# Antibody Fv variants against an Acinetobacter DUF4222 protein

The target was a DUF4222 domain-containing protein from Acinetobacter, possibly a single domain of it.

Target sequence: MLEQSEKYDFLIGDVVVLTKQCRNFYSNDLFEIKGKATQRLWSIKSSNHLIIVATNEIRSASVAELQAKRRLTKAEQALAEVS

Starting Fv: VH: QVQLPESGPRLVKPSETLSLTCSVSGESINNDRYWWTWIRQHPGKGLEWIGNINYDGDTYYSPSLKTRLTISIDTSKNQFYLRLNSATAADTAVYYCARESLITVPQIYTYFVMDVWGQGTTVTVSS VL: DIVMTQSPLSLPVTPGEPASISCRSSQSVLEEEDFLALDWYLQKPGQSPQLLIYLASYRFSGVPDRFSGSGSGTYFTLKISRVEAEDVGVYYCMQESVNENTFGQGTKVEIK

All structures were predicted, and every binding outcome was computed from their interfaces rather than measured. Numbering is sequential along each chain, with binder residues marked HC (heavy chain) or LC (light chain) and target residues unmarked.

## Variant 1: CDR-H2

The substitution was HC Asp58 to Leu, where the aspartate grazed target Gln4 and Lys7. Its predicted affinity came out even with the reference (the best design so far), here the starting Fv. Leucine lay against Ser5 and Glu6, polar residues that probably offered a hydrocarbon little.

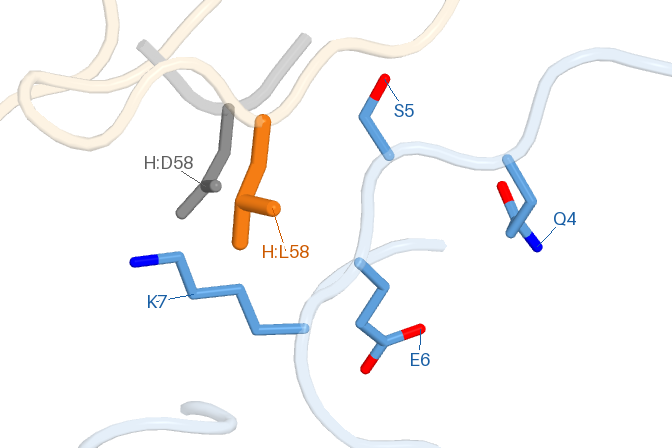
HC Asp58 to Leu near Gln4, Ser5, Glu6 and Lys7, with the old side chain gray, the new one orange and target residues blue. Only one of the repeated predictions is pictured each time, with dashes for its possible hydrogen bonds; only those that persist from model to model count as bonds in the text.

## Variant 2: CDR-H3 and CDR-L3

HC Thr110 to Leu was paired with LC Asn101 to Arg. The threonine hydrogen-bonded to Glu57 and, backbone to backbone, to Ile52, while the asparagine brushed Gln39. Introducing the pair sharply lowered predicted affinity, and it was discarded. The complex could not be modelled reliably, so the cause stayed unclear and neither substitution could be singled out.

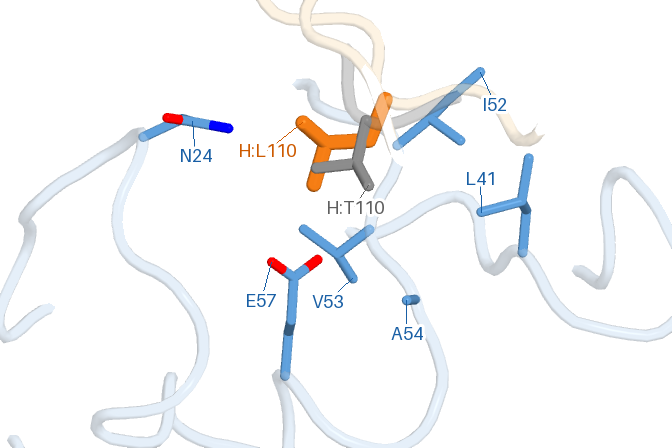
HC Thr110 to Leu with target Ile52, Val53 and Glu57.

## Variant 3: CDR-L3

LC Val98 to Ala shortened a side chain resting on Lys36 and Thr38. Binding was predicted to be comparable, and the reference stood. Alanine still reached Lys36 but not Thr38, suggesting that the latter contact was dispensable.

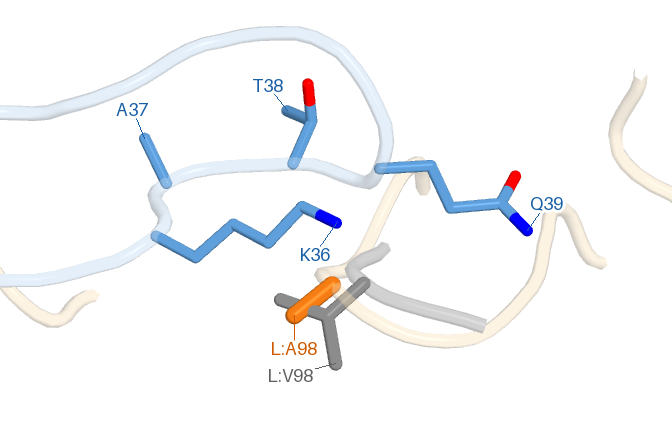
LC Val98 to Ala with target Lys36 and Thr38.

## Variant 4: CDR-H2

HC Asp58 to Tyr revisited the aspartate that skimmed Gln4 and Lys7. It was binding-neutral in the model and was not kept. The ring met Gln4 and Tyr8, and LC Glu32 settled against Ser43, but HC Thr104 lost its hydrogen bond to Asn24. With leucine also neutral, this position seemed to matter little.

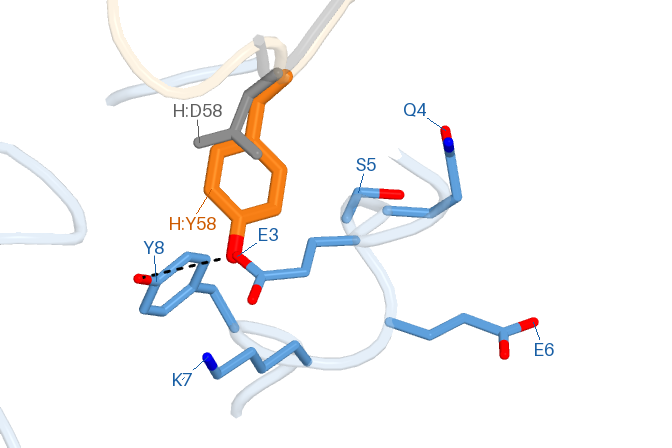
HC Asp58 to Tyr with target Gln4, Lys7 and Tyr8.

## Variant 5: CDR-H2 and CDR-L3

HC Tyr60 to Met came with LC Asn99 to Leu. The tyrosine lay against Gln39 and Arg40 and hydrogen-bonded to the Gln39 backbone, while LC Asn99 made a backbone hydrogen bond to Gln39. Predicted affinity came out level with the reference, which stayed. Those hydrogen bonds disappeared, as did the HC Phe112 contact with Ala54. Methionine still covered Gln39 and Arg40, which may have been enough.

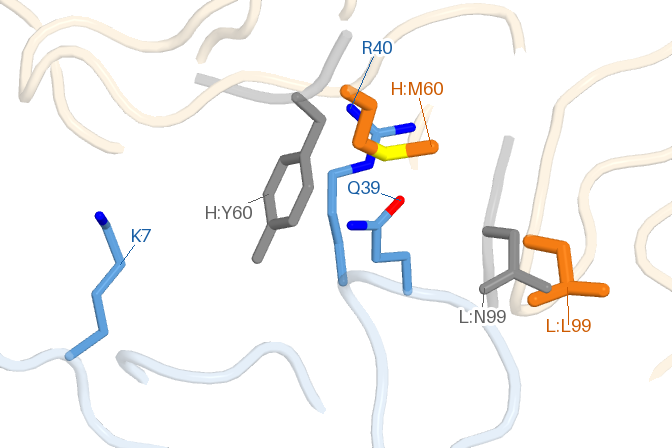
HC Tyr60 to Met and LC Asn99 to Leu with target Gln39 and Arg40.

## Variant 6: CDR-L1

LC Glu32 to Ser replaced a hydrogen-bond partner of Ser43. The binder kept its predicted affinity, and the reference was unchanged. Serine made no lasting target contact, so that bond probably contributed little.

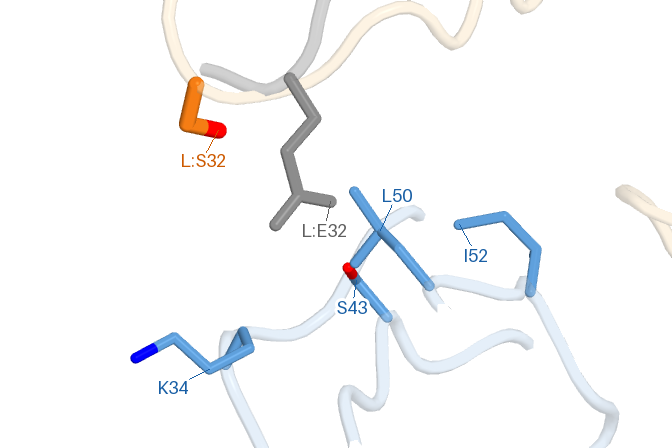
LC Glu32 to Ser with target Ser43 and Leu50.

## Variant 7: CDR-H1, CDR-H2 and CDR-H3

This variant combined HC Asp32 to Leu, HC Tyr60 to Trp and HC Glu100 to Gln. The acids formed salt bridges with Arg23 and Arg40 respectively, and the tyrosine covered Gln39 and Arg40. Binding was predicted to be far poorer, and the set was dropped. No dependable binding mode emerged. Removing the arginines' charge partners was a plausible cause, though the bulky tryptophan could also have interfered.

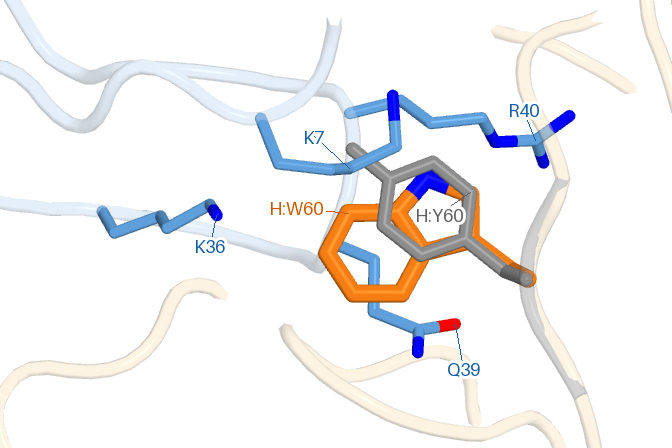
HC Tyr60 to Trp with target Gln39 and Arg40, the variant overlaid on the earlier design's pose.

## Variant 8: CDR-H2, CDR-H3 and CDR-L1

The substitutions were HC Thr59 to Gly, HC Ile108 to Val and LC Phe35 to Pro. The threonine had no regular target contact, the isoleucine skimmed Leu50, Ile51 and Ile52, and the phenylalanine nestled among Ala37, Thr38, Leu41 and Ile52. Together they were a predicted loss for binding and were not kept.

Glycine and valine left their contacts unchanged, but proline only grazed Ile52, and the Ser43 hydrogen bond passed from LC Glu32 to LC Asp34. Uncovering the largely hydrophobic strand surface was the likeliest cost, although it was not tested alone.

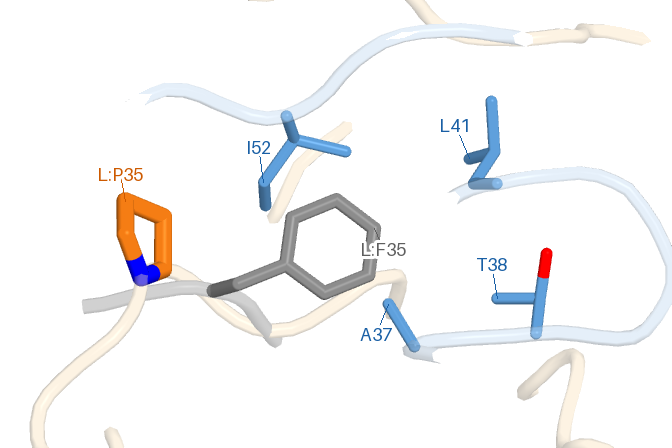
LC Phe35 to Pro with target Ala37, Thr38, Leu41 and Ile52.

## Variant 9: CDR-H3 and CDR-L1

HC Thr104 to Ile, HC Phe112 to Tyr and LC Val29 to Ile were made together. The threonine hydrogen-bonded to Asn24, the phenylalanine contacted Arg40, Leu41 and Ala54, and the valine had no consistent target partner. Computed affinity came out even, leaving the reference in place. HC Ile104 still touched Asn24 without the hydrogen bond, and HC Tyr112 kept the ring's contacts, so packing was apparently preserved.

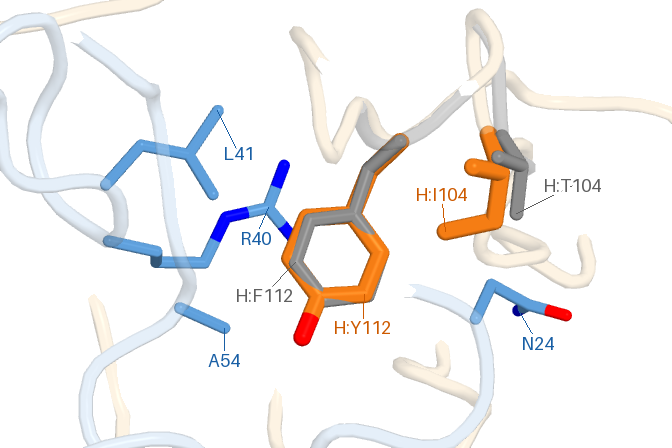
HC Phe112 to Tyr and HC Thr104 to Ile with target Asn24, Arg40, Leu41 and Ala54.

## Variant 10: CDR-L3

LC Ser97 to Tyr altered a residue whose backbone hydrogen-bonded to that of Gln39. Introducing it left predicted affinity about the same, and it was not adopted. The bond survived, presumably because it did not depend on the side chain.

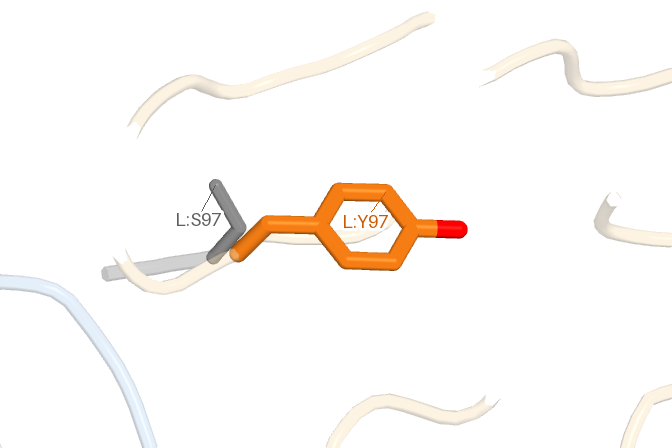
LC Ser97 to Tyr, with no target residue near enough to be drawn.

## Variant 11: CDR-H3

HC Gln107 to Arg changed a residue in slight contact with Phe25. Binding was predicted to be better, and this variant became the reference. Arginine had no persistent target contact, and LC Glu32 lost its bond to Ser43, so the contacts did not explain the gain.

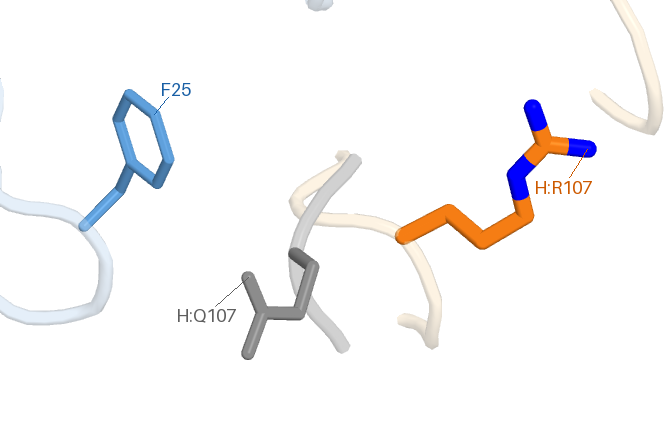
HC Gln107 to Arg with target Phe25.

## Variant 12: CDR-L3

LC Val98 to Tyr enlarged the side chain beside Lys36 and Thr38. It was a loss for modelled binding and was discarded. Tyrosine contacted only Lys36, while LC Glu96 gained a hydrogen bond to Thr38. Alanine had given up the Thr38 contact without penalty, so the ring's bulk was the more likely problem.

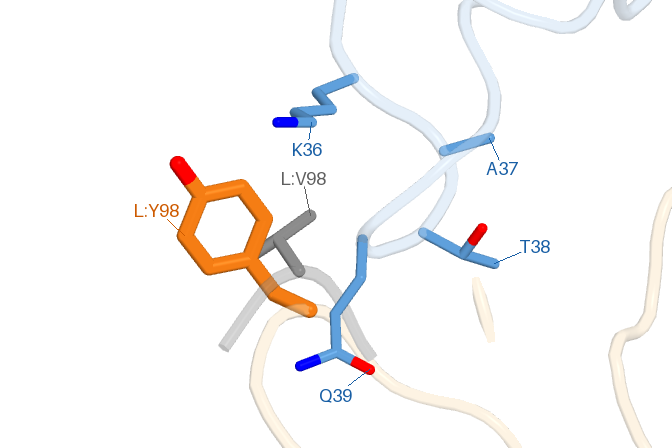
LC Val98 to Tyr with target Lys36 and Thr38.

## Variant 13: CDR-H3

This variant carried HC Tyr109 to Leu, HC Tyr111 to Phe and HC Phe112 to Leu. The old residues respectively lay on Ile51, brushed Leu41, and covered Arg40, Leu41 and Ala54. Predicted affinity matched the reference, which was retained.

HC Leu112 kept only Arg40 and HC Phe111 still brushed Leu41, while HC Leu109 added Phe25. Elsewhere, HC Arg33 bonded to the Gln21 backbone and HC Thr110 moved against Glu57. Gains and losses may have cancelled.

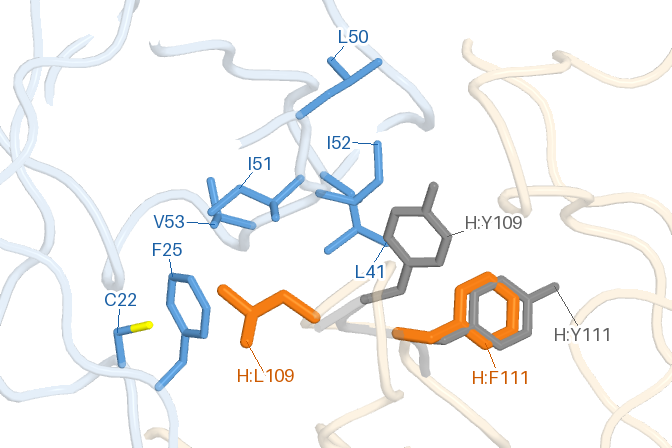
HC Tyr109 to Leu and HC Tyr111 to Phe with target Phe25, Leu41 and Ile51.

## Variant 14: CDR-H1 and CDR-H3

HC Asp32 to Phe accompanied HC Thr110 to Pro and HC Tyr111 to Asp. The aspartate paired with Arg23, and the tyrosine grazed Leu41. The threonine touched Leu41 and Val53 and hydrogen-bonded to Glu57 and the Ile52 backbone. Introducing the set lowered predicted affinity, so it was dropped.

HC Phe32 met Gln21 and made a backbone hydrogen bond to Asn56, but the salt bridge was gone. Proline, which lacks a backbone NH, touched Ile52 and Val53 without hydrogen-bonding, and HC Asp111 lost touch with the target. Any of these losses could have contributed.

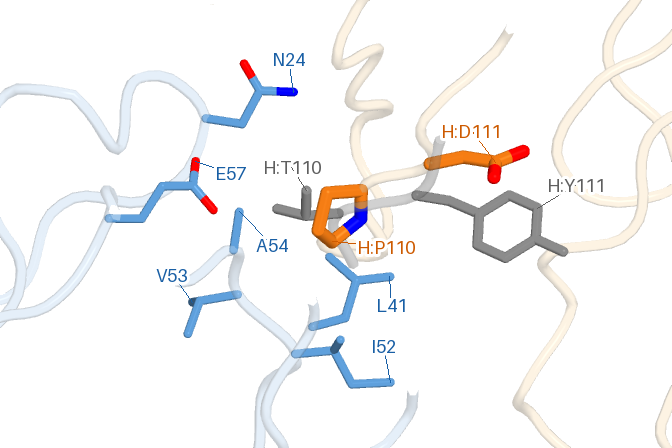
HC Thr110 to Pro and HC Tyr111 to Asp with target Leu41, Ile52, Val53 and Glu57.

## Variant 15: CDR-H2

HC Asp56 to Leu was combined with HC Tyr60 to His. The aspartate skimmed Tyr8, and the tyrosine covered Gln39 and Arg40 and bonded to the Gln39 backbone. Binding was expected to be poorer, and the reference stood.

Leucine made no stable contact, and histidine kept the packing without the hydrogen bond. The methionine variant had tolerated losing that bond, so the accompanying loss of the salt bridge between HC Asp32 and Arg23 may have mattered more.

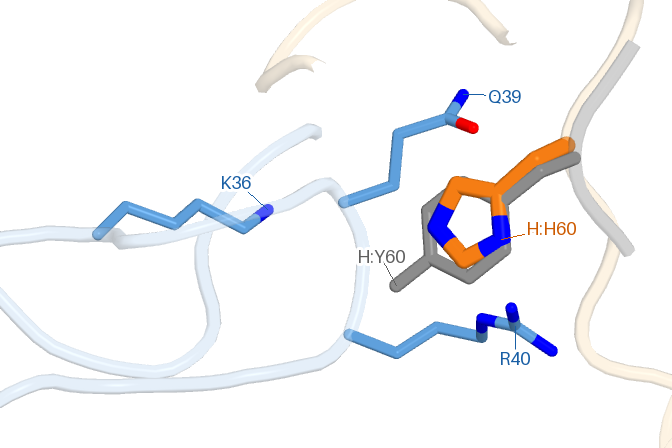
HC Tyr60 to His with target Gln39 and Arg40.

## Variant 16: CDR-H3 and CDR-L1

The substitutions were HC Glu100 to Asp, HC Ile108 to Tyr and LC Leu30 to Phe. The glutamate paired with Arg40, the isoleucine brushed Ile51 and Ile52, and the leucine rested on Ala37. The set was a predicted gain for binding and became the reference.

Aspartate preserved the salt bridge, tyrosine lay against Phe25, and phenylalanine reached both Ala37 and Ile52. LC Glu32 picked up Leu50, while LC Phe35 left Ala37. Broader coverage of hydrophobic surface plausibly helped, but no substitution was isolated.

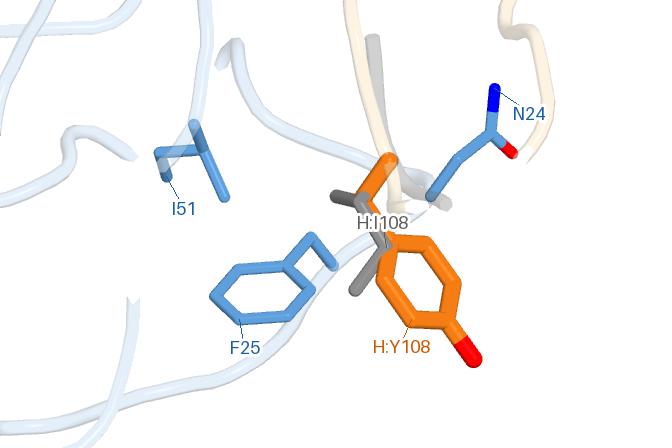
HC Ile108 to Tyr with target Asn24, Phe25 and Ile51.

## Variant 17: CDR-H3 and CDR-L3

HC Thr110 to Asp was paired with LC Asn99 to Glu. The threonine touched Leu41 and Val53 and bonded to Glu57 and the Ile52 backbone, while LC Asn99 made a backbone hydrogen bond to Gln39. Predicted affinity came out ahead of the reference, and both substitutions were carried forward.

The backbone bonds persisted. HC Asp110 lost the threonine's other contacts and sat near the like-charged Glu57, but HC Arg33 formed a salt bridge with Glu57. That bridge may have outweighed the repulsion, though the two substitutions' shares remained unknown.

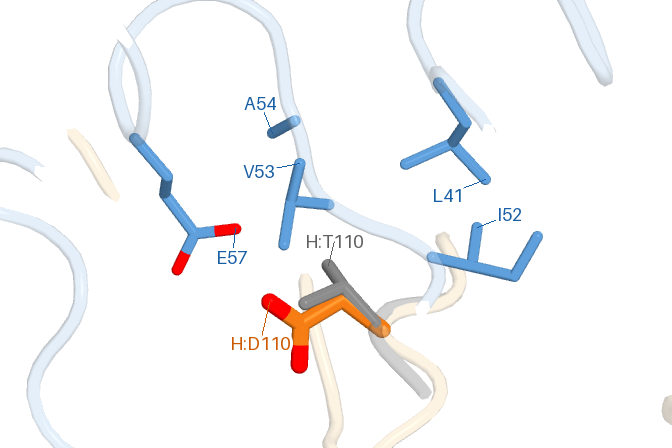
HC Thr110 to Asp with target Leu41, Ile52, Val53 and Glu57.

## Variant 18: CDR-L3

LC Glu100 to Ala trimmed a residue that just reached Gln39. It was computed to be binding-neutral and was not kept. Alanine still grazed Gln39, suggesting that the carboxylate added little. The LC Glu32 bond to Ser43, present again in the reference, was lost.

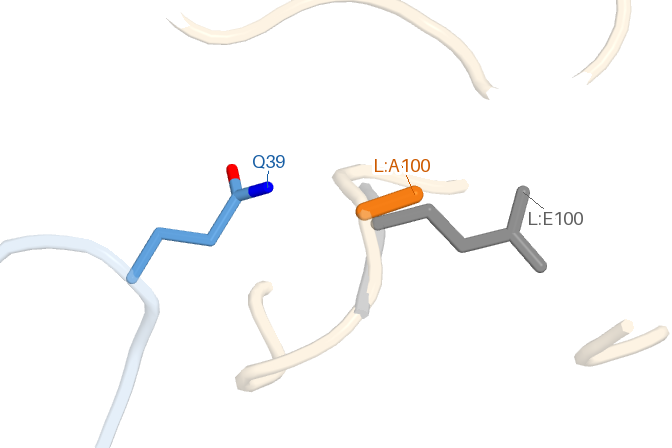
LC Glu100 to Ala with target Gln39.

## Final design

Variant 17 was the best overall, with a confidently modelled interface and far better predicted binding than the starting Fv. It carried HC Glu100 to Asp, HC Gln107 to Arg, HC Ile108 to Tyr, HC Thr110 to Asp, LC Leu30 to Phe and LC Asn99 to Glu.

Final Fv: VH: QVQLPESGPRLVKPSETLSLTCSVSGESINNDRYWWTWIRQHPGKGLEWIGNINYDGDTYYSPSLKTRLTISIDTSKNQFYLRLNSATAADTAVYYCARDSLITVPRYYDYFVMDVWGQGTTVTVSS VL: DIVMTQSPLSLPVTPGEPASISCRSSQSVFEEEDFLALDWYLQKPGQSPQLLIYLASYRFSGVPDRFSGSGSGTYFTLKISRVEAEDVGVYYCMQESVEENTFGQGTKVEIK

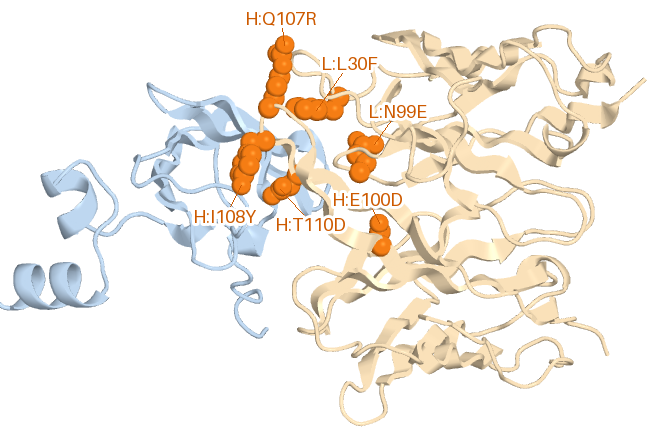
The final complex, with the target pale blue, the binder pale orange and side chains differing from the start as orange spheres.

## What the predictions favored

The predictions favored acids facing the target's arginines: HC Asp32 at Arg23, and Asp or Glu at HC 100, alongside LC Glu96, at Arg40. HC Trp35 and HC Tyr60 also flanked Arg40, and HC Arg33 supplied a positive partner for Glu57.

Aromatic side chains suited the hydrophobic surface, with LC Phe30 and LC Phe35 over Ala37, Leu41 and Ile52, and HC Tyr108 on Phe25. HC 109 and HC 112 accepted leucine in one combined variant. Backbone hydrogen bonds from HC 110 to Ile52 and from LC 97 to Gln39 persisted in every improved design, whereas the side-chain bonds to Ser43 and Asn24 appeared expendable.

The clearest thing to avoid was a bulky ring at LC 98, where Val or Ala fitted. Removing the acid at HC 32 or HC 100, proline at LC 35 or HC 110, and leucine at HC 110 also accompanied poorer predicted binding, but only in combination with other substitutions.